The binder covers a mostly helical surface of a bacterial LTXXQ motif family protein, where leucine, valine, isoleucine and phenylalanine side chains lie among basic and acidic ones. It is an antibody Fv. Its residues carry the label VH or VL, target residues carry neither, and numbering is sequential along each chain. All structures and mutation effects described here are computed predictions, not measurements.

Target sequence: MKKIIVLLLLLTVSVAQAQKNQKAVALAEKLSKVMEFDEDQNAKLLELILDRNNKKRALRKEYADDKDTFKVKAKEVEKAYNKDLRVLAGIEKFKLLVVYRKAKRAANN

Starting design: VH: QVQLVQSGAEVKKPGSSVKVSCKASGYTFKDYGIHWVRQAPGQGLEWMGEIFALDGETDYNQRFKGRVTITADESTSTAYMELSSLRSEDTAVYYCARSMLYRYGILVIWGQGTLVTVSS VL: DIVMTQTPLSLSVTPGQPASISCRSSQSLVNFFGTTLLHWYLQKPGQSPQLLIYEVSKRASGVPDRFSGSGSGTDFTLKISRVEAEDVGVYYCMQSLQTHLTFGQGTKLEIK

Predicted structure:
Amino acid sequence: MKKIIVLLLLLTVSVAQAQKNQKAVALAEKLSKVMEFDEDQNAKLLELILDRNNKKRALRKEYADDKDTFKVKAKEVEKAYNKDLRVLAGIEKFKLLVVYRKAKRAANN
Amino acid sequence: QVQLVQSGAEVKKPGSSVKVSCKASGYTFKDYGIHWVRQAPGQGLEWMGEIFALDGETDYNQRFKGRVTITADESTSTAYMELSSLRSEDTAVYYCARSMLYRYGILVIWGQGTLVTVSS
Amino acid sequence: DIVMTQTPLSLSVTPGQPASISCRSSQSLVNFFGTTLLHWYLQKPGQSPQLLIYEVSKRASGVPDRFSGSGSGTDFTLKISRVEAEDVGVYYCMQSLQTHLTFGQGTKLEIK
Repeated sequence: MKKIIVLLLLLTVSVAQAQKNQKAVALAEKLSKVMEFDEDQNAKLLELILDRNNKKRALRKEYADDKDTFKVKAKEVEKAYNKDLRVLAGIEKFKLLVVYRKAKRAANN
Repeated sequence: QVQLVQSGAEVKKPGSSVKVSCKASGYTFKDYGIHWVRQAPGQGLEWMGEIFALDGETDYNQRFKGRVTITADESTSTAYMELSSLRSEDTAVYYCARSMLYRYGILVIWGQGTLVTVSS
Repeated sequence: DIVMTQTPLSLSVTPGQPASISCRSSQSLVNFFGTTLLHWYLQKPGQSPQLLIYEVSKRASGVPDRFSGSGSGTDFTLKISRVEAEDVGVYYCMQSLQTHLTFGQGTKLEIK
């Protein structure tokens, strides 16, 4: 409820920030369609994506001179994101994502 | 009924490997994570890693430094944990455990445990 | 890694009396969704661990209501209102906030 209002306010901050958030919004909408998410799940998914992206960005800055450590920590962030996504989606909807990811990998080759 | 049945006790020499099996029944195997937890004699519980069979994702406790490998065979509803380069400190009871539905890491169903003894 | 610290490590209780076990985490256990991922297990002598309490205060199926959990932030408590002989064993707190699960050292409960 109030989190959705706060999220909407954050999405109106700056043009440069809006462009970065626009990619996250587009990804959230795409994956929500894939997993058949309702509005509440879609909003939470957007928050998860933004959180992941912010954490990876902070790691990239902190470990700019240590790419091996960055790779390890960034992988940990991605794994944590996927575990939160499994919780958000539940098993039936998460299965839809697994099928989508397999099909996408096949198409990109 | 939901059940995890593990392979029997093993005696191993230092430097060898052990592979413990965990056969699941009474549920859709790929829908839940299977975790491995060990307990040295008289000691507490130590998490080793996890597999989620639906997408094949694994996670490991880095303390084992790549000595542990966790796999799953959906056709037999069986998870496996292999620990290589065994040391005497690896003497423990090894448990498999299934997570709660829709939750990571809340371990609800436990196997009976497998004693692995490492001695020269 | 999140360190889980239990006190006491050993507890001797007269049957019918209450017992209380404390668990402290090295950092907050609240996930992105506002859920606190602190759980309690009992390992009875010679048995596998069994889940008692999950997400701070929710009793697992079949767990008697004399077991209760509470706490917030980094400070958590398991209470047994009236200890029975079957409650003997080692109690562990555990966090599942991180991919790497960690347990407390355990609290051994004995009947005196």

Each step mutates the baseline, meaning the best design so far, and is compared with it. The starting design is the first baseline.

Step 1 makes VL F33R in CDR-L1, where the phenylalanine rests against target K44, L48, D84, V87 and L88. Predicted affinity is much lower, and the variant cannot be placed reliably on the target. Arginine could in principle pair with target D84, but the leucines and valine there probably need a nonpolar partner.

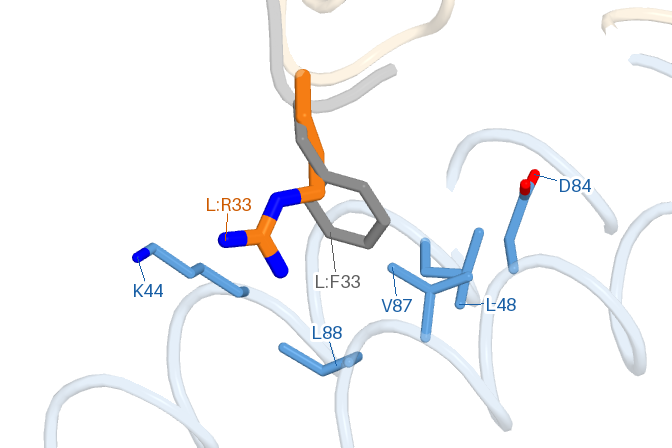
VL F33R beside target K44, L48, D84, V87 and L88, with the old side chain gray, the new one orange and target residues blue. Each close-up shows one of several predicted models, with close polar atoms joined by dashes; the discussion ignores those that don't recur across predictions.

Step 2 combines VL F33R with VH Y102L, which replaces a CDR-H3 tyrosine lying on target G90 and I91. The pair lowers predicted affinity and again leaves the binding mode uncertain. The drop is smaller than with VL F33R alone, which suggests that the leucine offsets part of the cost.

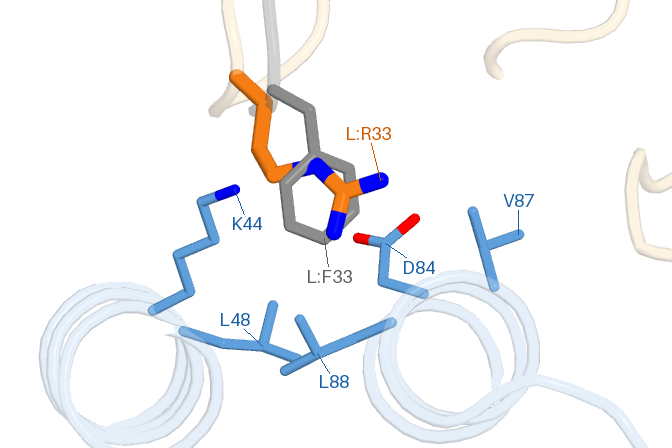
The VL F33R site of the double mutant, with target K44, L48, D84, V87 and L88.

Step 3 introduces VH L54I and VL F32L/T99Q. In the baseline, VH L54 contacts target K95 and V98, VL F32 lies against target E47, L48 and D51, and VL T99 meets target K83. Predicted affinity is much lower. With three separate sites changed and no dependable structure, the loss cannot be assigned to one mutation.

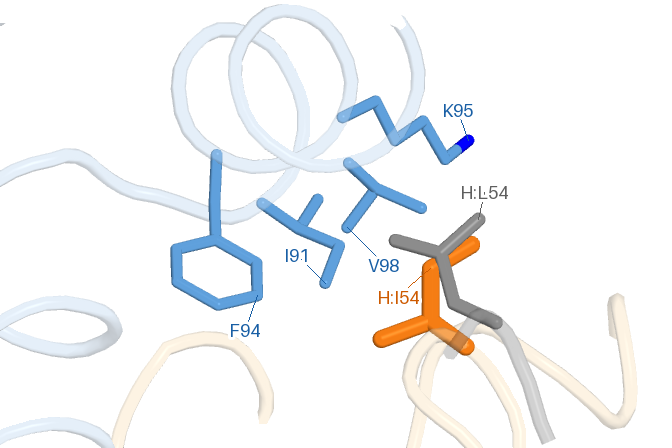
VH L54I with target I91, F94, K95 and V98.

Step 4 changes two aromatic residues through VH Y104W and VL F32N. The tyrosine leans on target K83, and the phenylalanine covers target L48 and its acidic neighbours. The result is lower predicted affinity and no well-defined complex. Asparagine may cover the leucine poorly, although the bulkier tryptophan could also contribute.

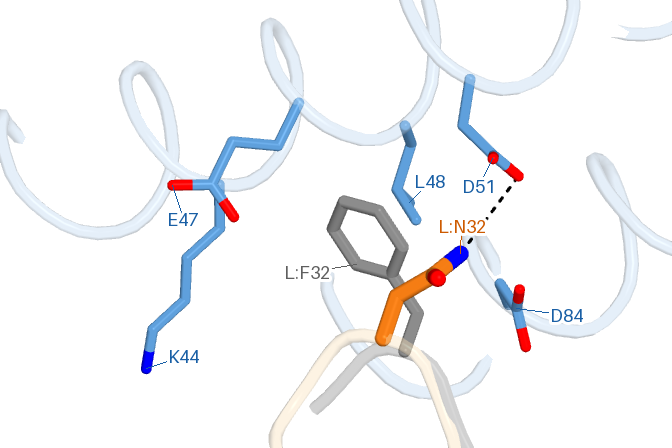
VL F32N with target K44, E47, L48, D51 and D84.

Step 5 joins VH D31L/D59P to VL F32Y, which adds a hydroxyl to the ring beside target L48. VH D31 touches target I91 and forms a salt bridge with K95, while VH D59 bridges to target K79 and K83. Predicted affinity is lower, and the geometry is unresolved. Removing two acids that face lysines is a plausible cause, as is the backbone constraint of proline.

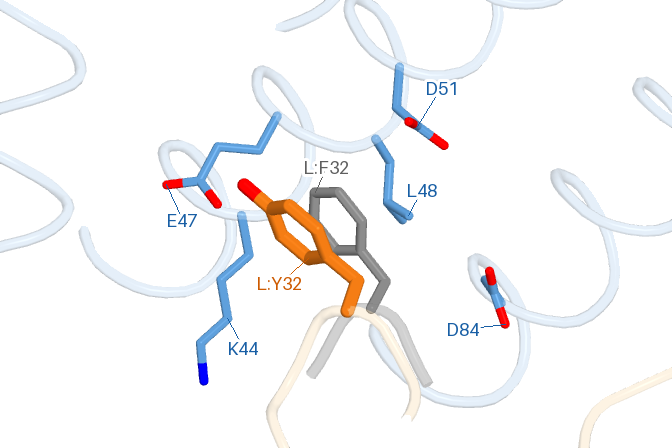
VL F32Y, overlaid on the baseline pose, with target K44, E47, L48, D51 and D84.

In step 6, VH D31L/D55W replaces the aspartate paired with target K95 and another that only grazes target F94 and V98. This variant has much lower predicted affinity. Its contacts cannot be read with confidence, but it again trades negative charge for nonpolar bulk near a basic part of the target.

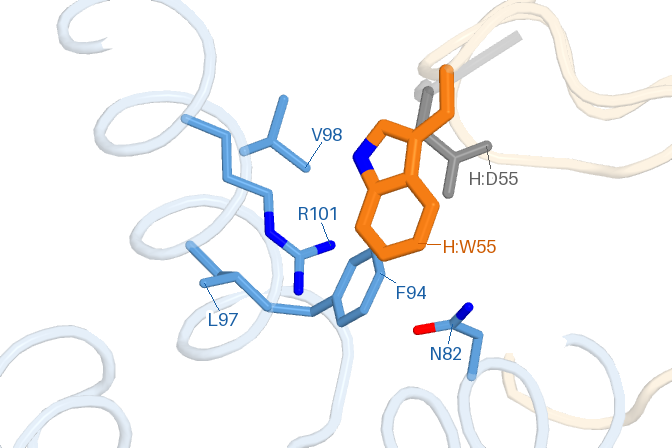
VH D55W with target N82, F94, L97, V98 and R101.

Step 7 tests VH D31W alone, at the CDR-H1 position next to target I91 and K95. Predicted affinity is much lower, with no trustworthy placement of the Fv. Here the cost belongs to one position, and it probably reflects the missing salt bridge, a poor fit for the large ring, or both.

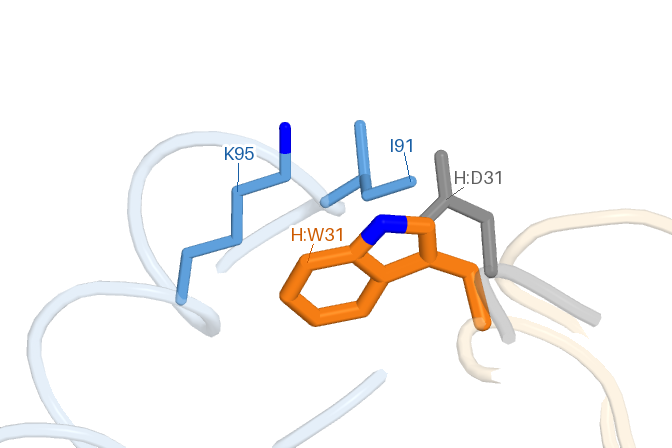
VH D31W with target I91 and K95.

Step 8 pairs VH Y102F, which removes the hydroxyl from the ring over target G90 and I91, with VL F32R at the contact with target E47, L48 and D51. Together they give much lower predicted affinity and an uncertain complex. Acidic neighbours evidently do not guarantee a gain from arginine, though the two mutations are not separated.

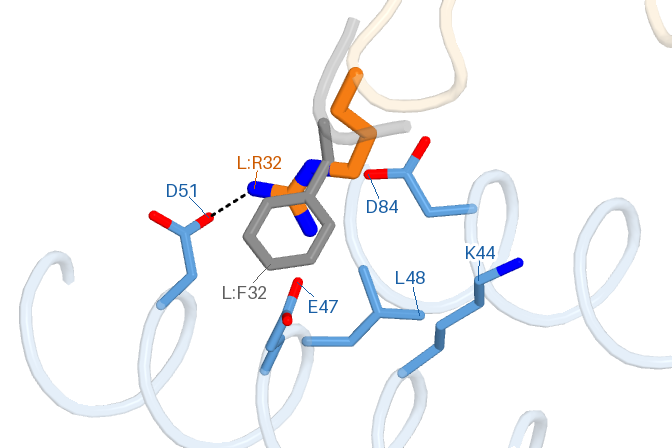
VL F32R with target K44, E47, L48, D51 and D84.

Step 9 makes VH D31F/R103L and VL T99Q. These replace the acid facing target K95, an arginine that brushes target V87, and the threonine against target K83. Predicted affinity is lower, and no reliable contacts are available to explain it. The result agrees with the other nonpolar replacements of VH D31, and the starting design is still the baseline.

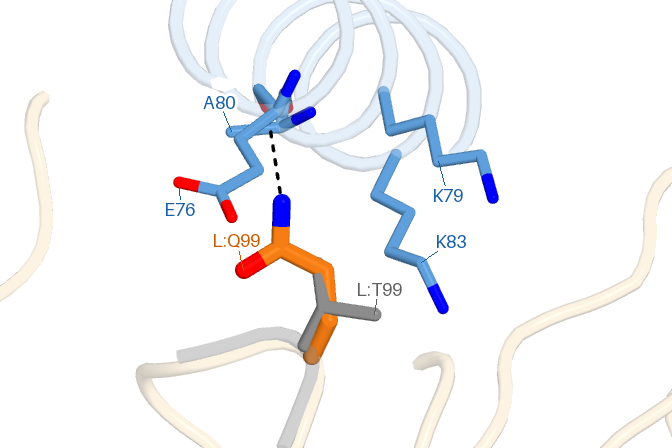
VL T99Q with target E76, K79, A80 and K83.

Step 10 is the single mutation VL L97V, at a CDR-L3 position with no persistent target contact. Predicted affinity is higher, and the variant becomes the baseline. The valine does not engage the target either, so direct contacts do not explain the gain. An effect on loop shape is possible.

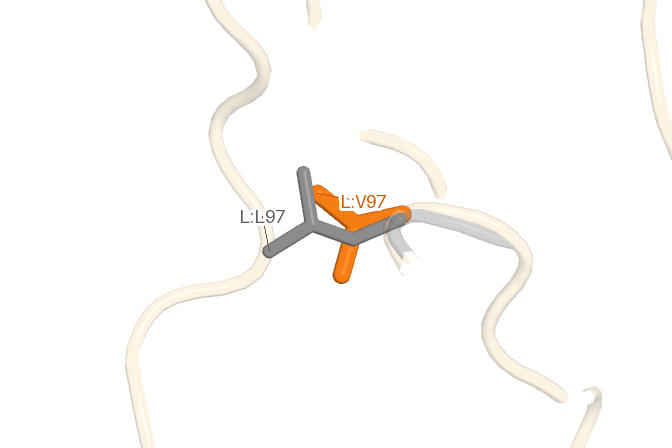
VL L97V, with no target residue near enough to be shown.

Step 11 combines VH Y102L with VL T99V, changing the tyrosine on target G90 and I91 and the threonine on target K83. Predicted affinity is higher, and both mutations are carried forward. The leucine keeps the tyrosine's contacts and adds target R86, while the valine lies against target K79. Target R86 switches its salt bridge from VH E50 to VH D55, and VH F52 loses contact with target I91. A branched aliphatic side chain may fit VH 102 better than a flat ring. Step 2 points the same way, but the share of each mutation here is unknown.

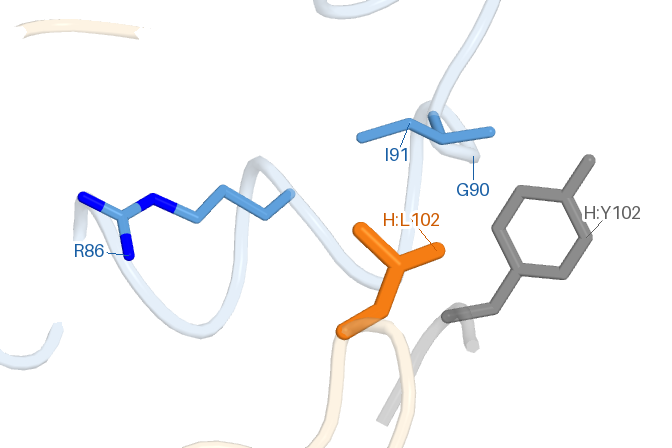
VH Y102L with target R86, G90 and I91.

In step 12, VH E50Q/Y104Q alters two residues near target K83, which the glutamate now only skims and the tyrosine contacts directly. Predicted affinity is essentially unchanged, so the baseline stays. VH Q104 still meets target K83, whereas VH Q50 has no lasting contact. Elsewhere, VH E57 gains a salt bridge to target K79 and VH L101 reaches target I91. Either these gains compensate or the two positions are fairly tolerant.

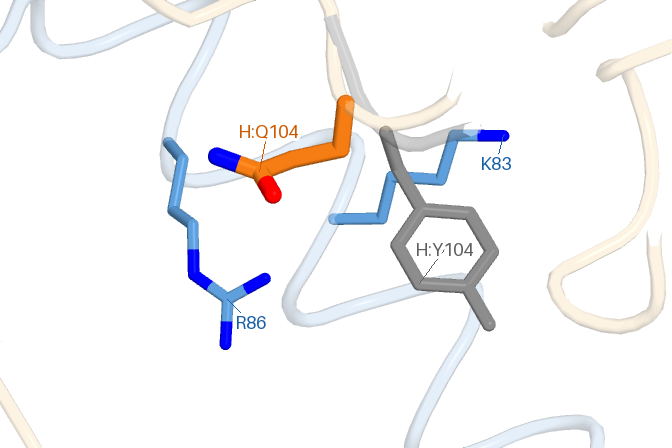
VH Y104Q with target K83 and R86.

Step 13 makes VL H100R in CDR-L3, where the histidine has no regular partner on the target. Predicted affinity stays about level, and the mutation is not kept. The arginine also finds no partner, which probably explains why its charge matters little.

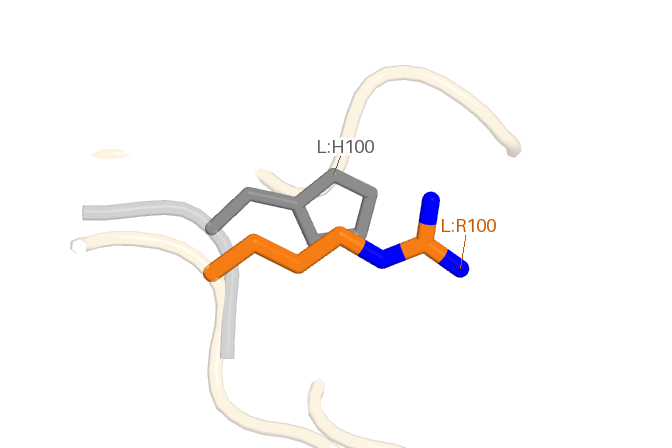
VL H100R, with no target residue close enough to appear.

Step 14 introduces VH L54H/D55F and VL F33N. In the baseline, VH L54 touches target F94, K95 and V98, VH D55 pairs with target R86, and VL F33 covers target D84, V87 and L88. The variant has lower predicted affinity. VH H54 contacts target I91 and K95, and VH F55 spreads over target R86, I91, F94, K95 and V98. VL N33 disengages, although VL N31 and VL F32 pick up target D84. The salt bridges of VH D31 and VH D55 disappear, as does the backbone hydrogen bond from VH T58 to target K79. The added packing apparently does not repay the loss of these polar links and the VL ring.

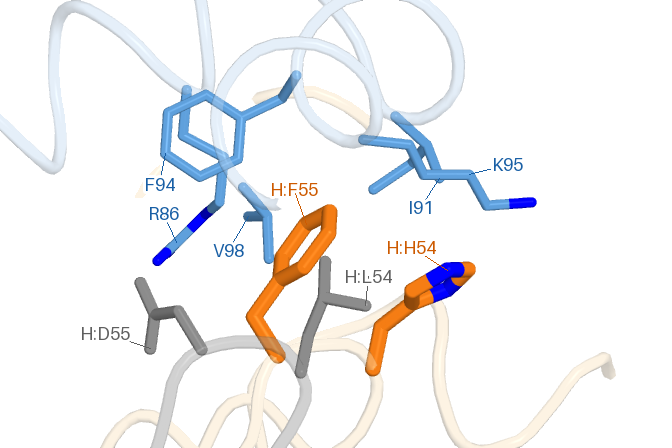
VH L54H/D55F with target R86, I91, F94, K95 and V98.

Step 15, VH L54I/E57H/L102W, changes the leucine on target F94, K95 and V98, a glutamate at the edge of target R86, and the leucine on target R86, G90 and I91. Predicted affinity is much lower. The isoleucine retains only target K95, and the tryptophan gives up target R86, which the histidine now contacts. VH L101 gains target I91, but the VH T58 hydrogen bond and the salt bridge from VH D59 to target K83 are lost. The larger ring may shift the Fv, though its effect is not isolated.

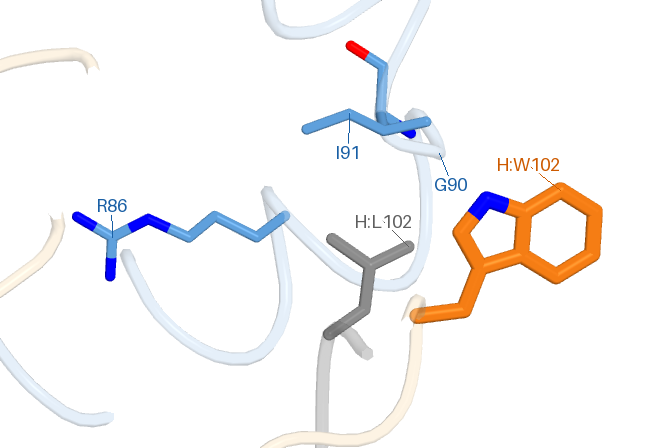
VH L102W with target R86, G90 and I91.

Step 16 changes the same two leucines through VH L54Q/L102V and adds VL V99W at the contact with target K79. Much lower predicted affinity follows, without a credible bound structure. Crowding by tryptophan and poorer nonpolar contact at the VH positions are both possible reasons.

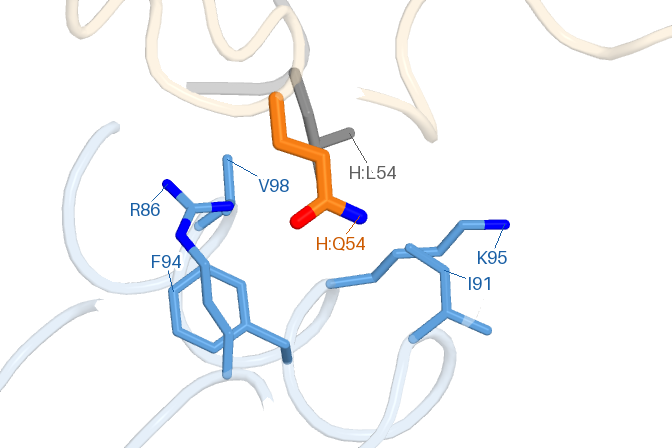
VH L54Q with target R86, I91, F94, K95 and V98.

Step 17 makes VH L54V/E57D/R103G. The leucine sits on target F94, K95 and V98, while the glutamate and arginine make only glancing contact with target R86 and V87, respectively. Predicted affinity is higher, and all three mutations are kept. VH D57 forms salt bridges with target K79 and R86, VH V54 touches only target K95, and VH G103 has no stable contact. Around the glycine, VH L101 gains target I91, VH L102 gains target V87, and VH Y104 hydrogen-bonds to target D84. VH D59 loses its bridge to target K83. The shorter acid may sit better between the basic residues, and glycine may let CDR-H3 settle closer, but no single mutation can be credited.

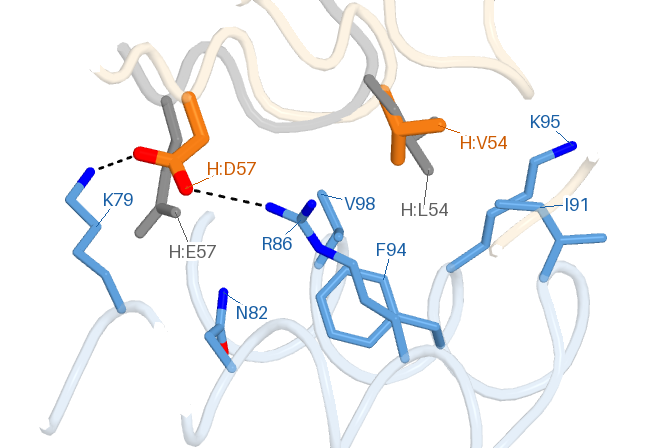
VH L54V/E57D with target K79, N82, R86, I91, F94, K95 and V98.

The best design in the series carries VH L54V/E57D/Y102L/R103G and VL L97V/T99V. Its predicted affinity is much higher than that of the starting design, and its interface is modelled with confidence.

Final design: VH: QVQLVQSGAEVKKPGSSVKVSCKASGYTFKDYGIHWVRQAPGQGLEWMGEIFAVDGDTDYNQRFKGRVTITADESTSTAYMELSSLRSEDTAVYYCARSMLLGYGILVIWGQGTLVTVSS VL: DIVMTQTPLSLSVTPGQPASISCRSSQSLVNFFGTTLLHWYLQKPGQSPQLLIYEVSKRASGVPDRFSGSGSGTDFTLKISRVEAEDVGVYYCMQSVQVHLTFGQGTKLEIK

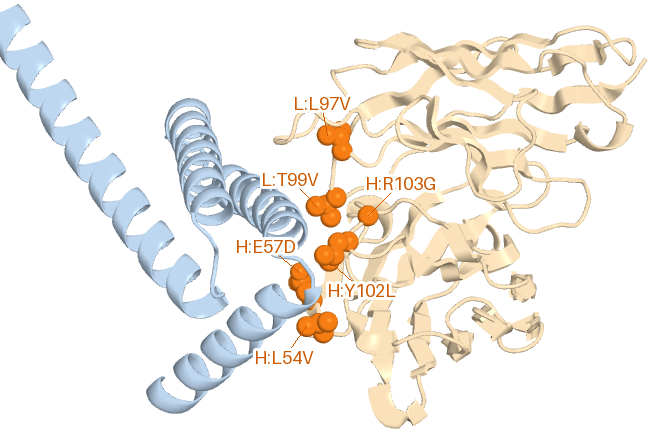
The whole final complex, with the target pale blue, the binder pale orange and side chains that differ from the start as orange spheres.

Against this target, the predictions favor acidic side chains facing the basic residues. VH D31 pairs with target K95, VH E50 with target K83, and VH D55, VH D57 and VH D59 with target K79 or R86. The case is clearest for VH D31, since every variant with a nonpolar residue there has lower predicted affinity, even though the aspartate lies near the like charge of target E92. VH E50 appears more dispensable.

The predictions also favor nonpolar side chains of suitable size on the hydrophobic patches. Phenylalanines at VL 32 and VL 33 cover target L48, V87 and L88, VH F52 meets target I91 and F94, and leucine at VH 102 spans target R86, V87, G90 and I91. Compact valines at VH 54, VL 97 and VL 99 and glycine at VH 103 complete the preferred combination, with only VL V97 tested alone against a baseline. The main changes to avoid are charged or polar replacements of VL F33 and hydrophobic replacements of VH D31. Replacing VL F32 or placing tryptophan at VH 102 or VL 99 also looks unfavorable, although that evidence comes only from combined mutations.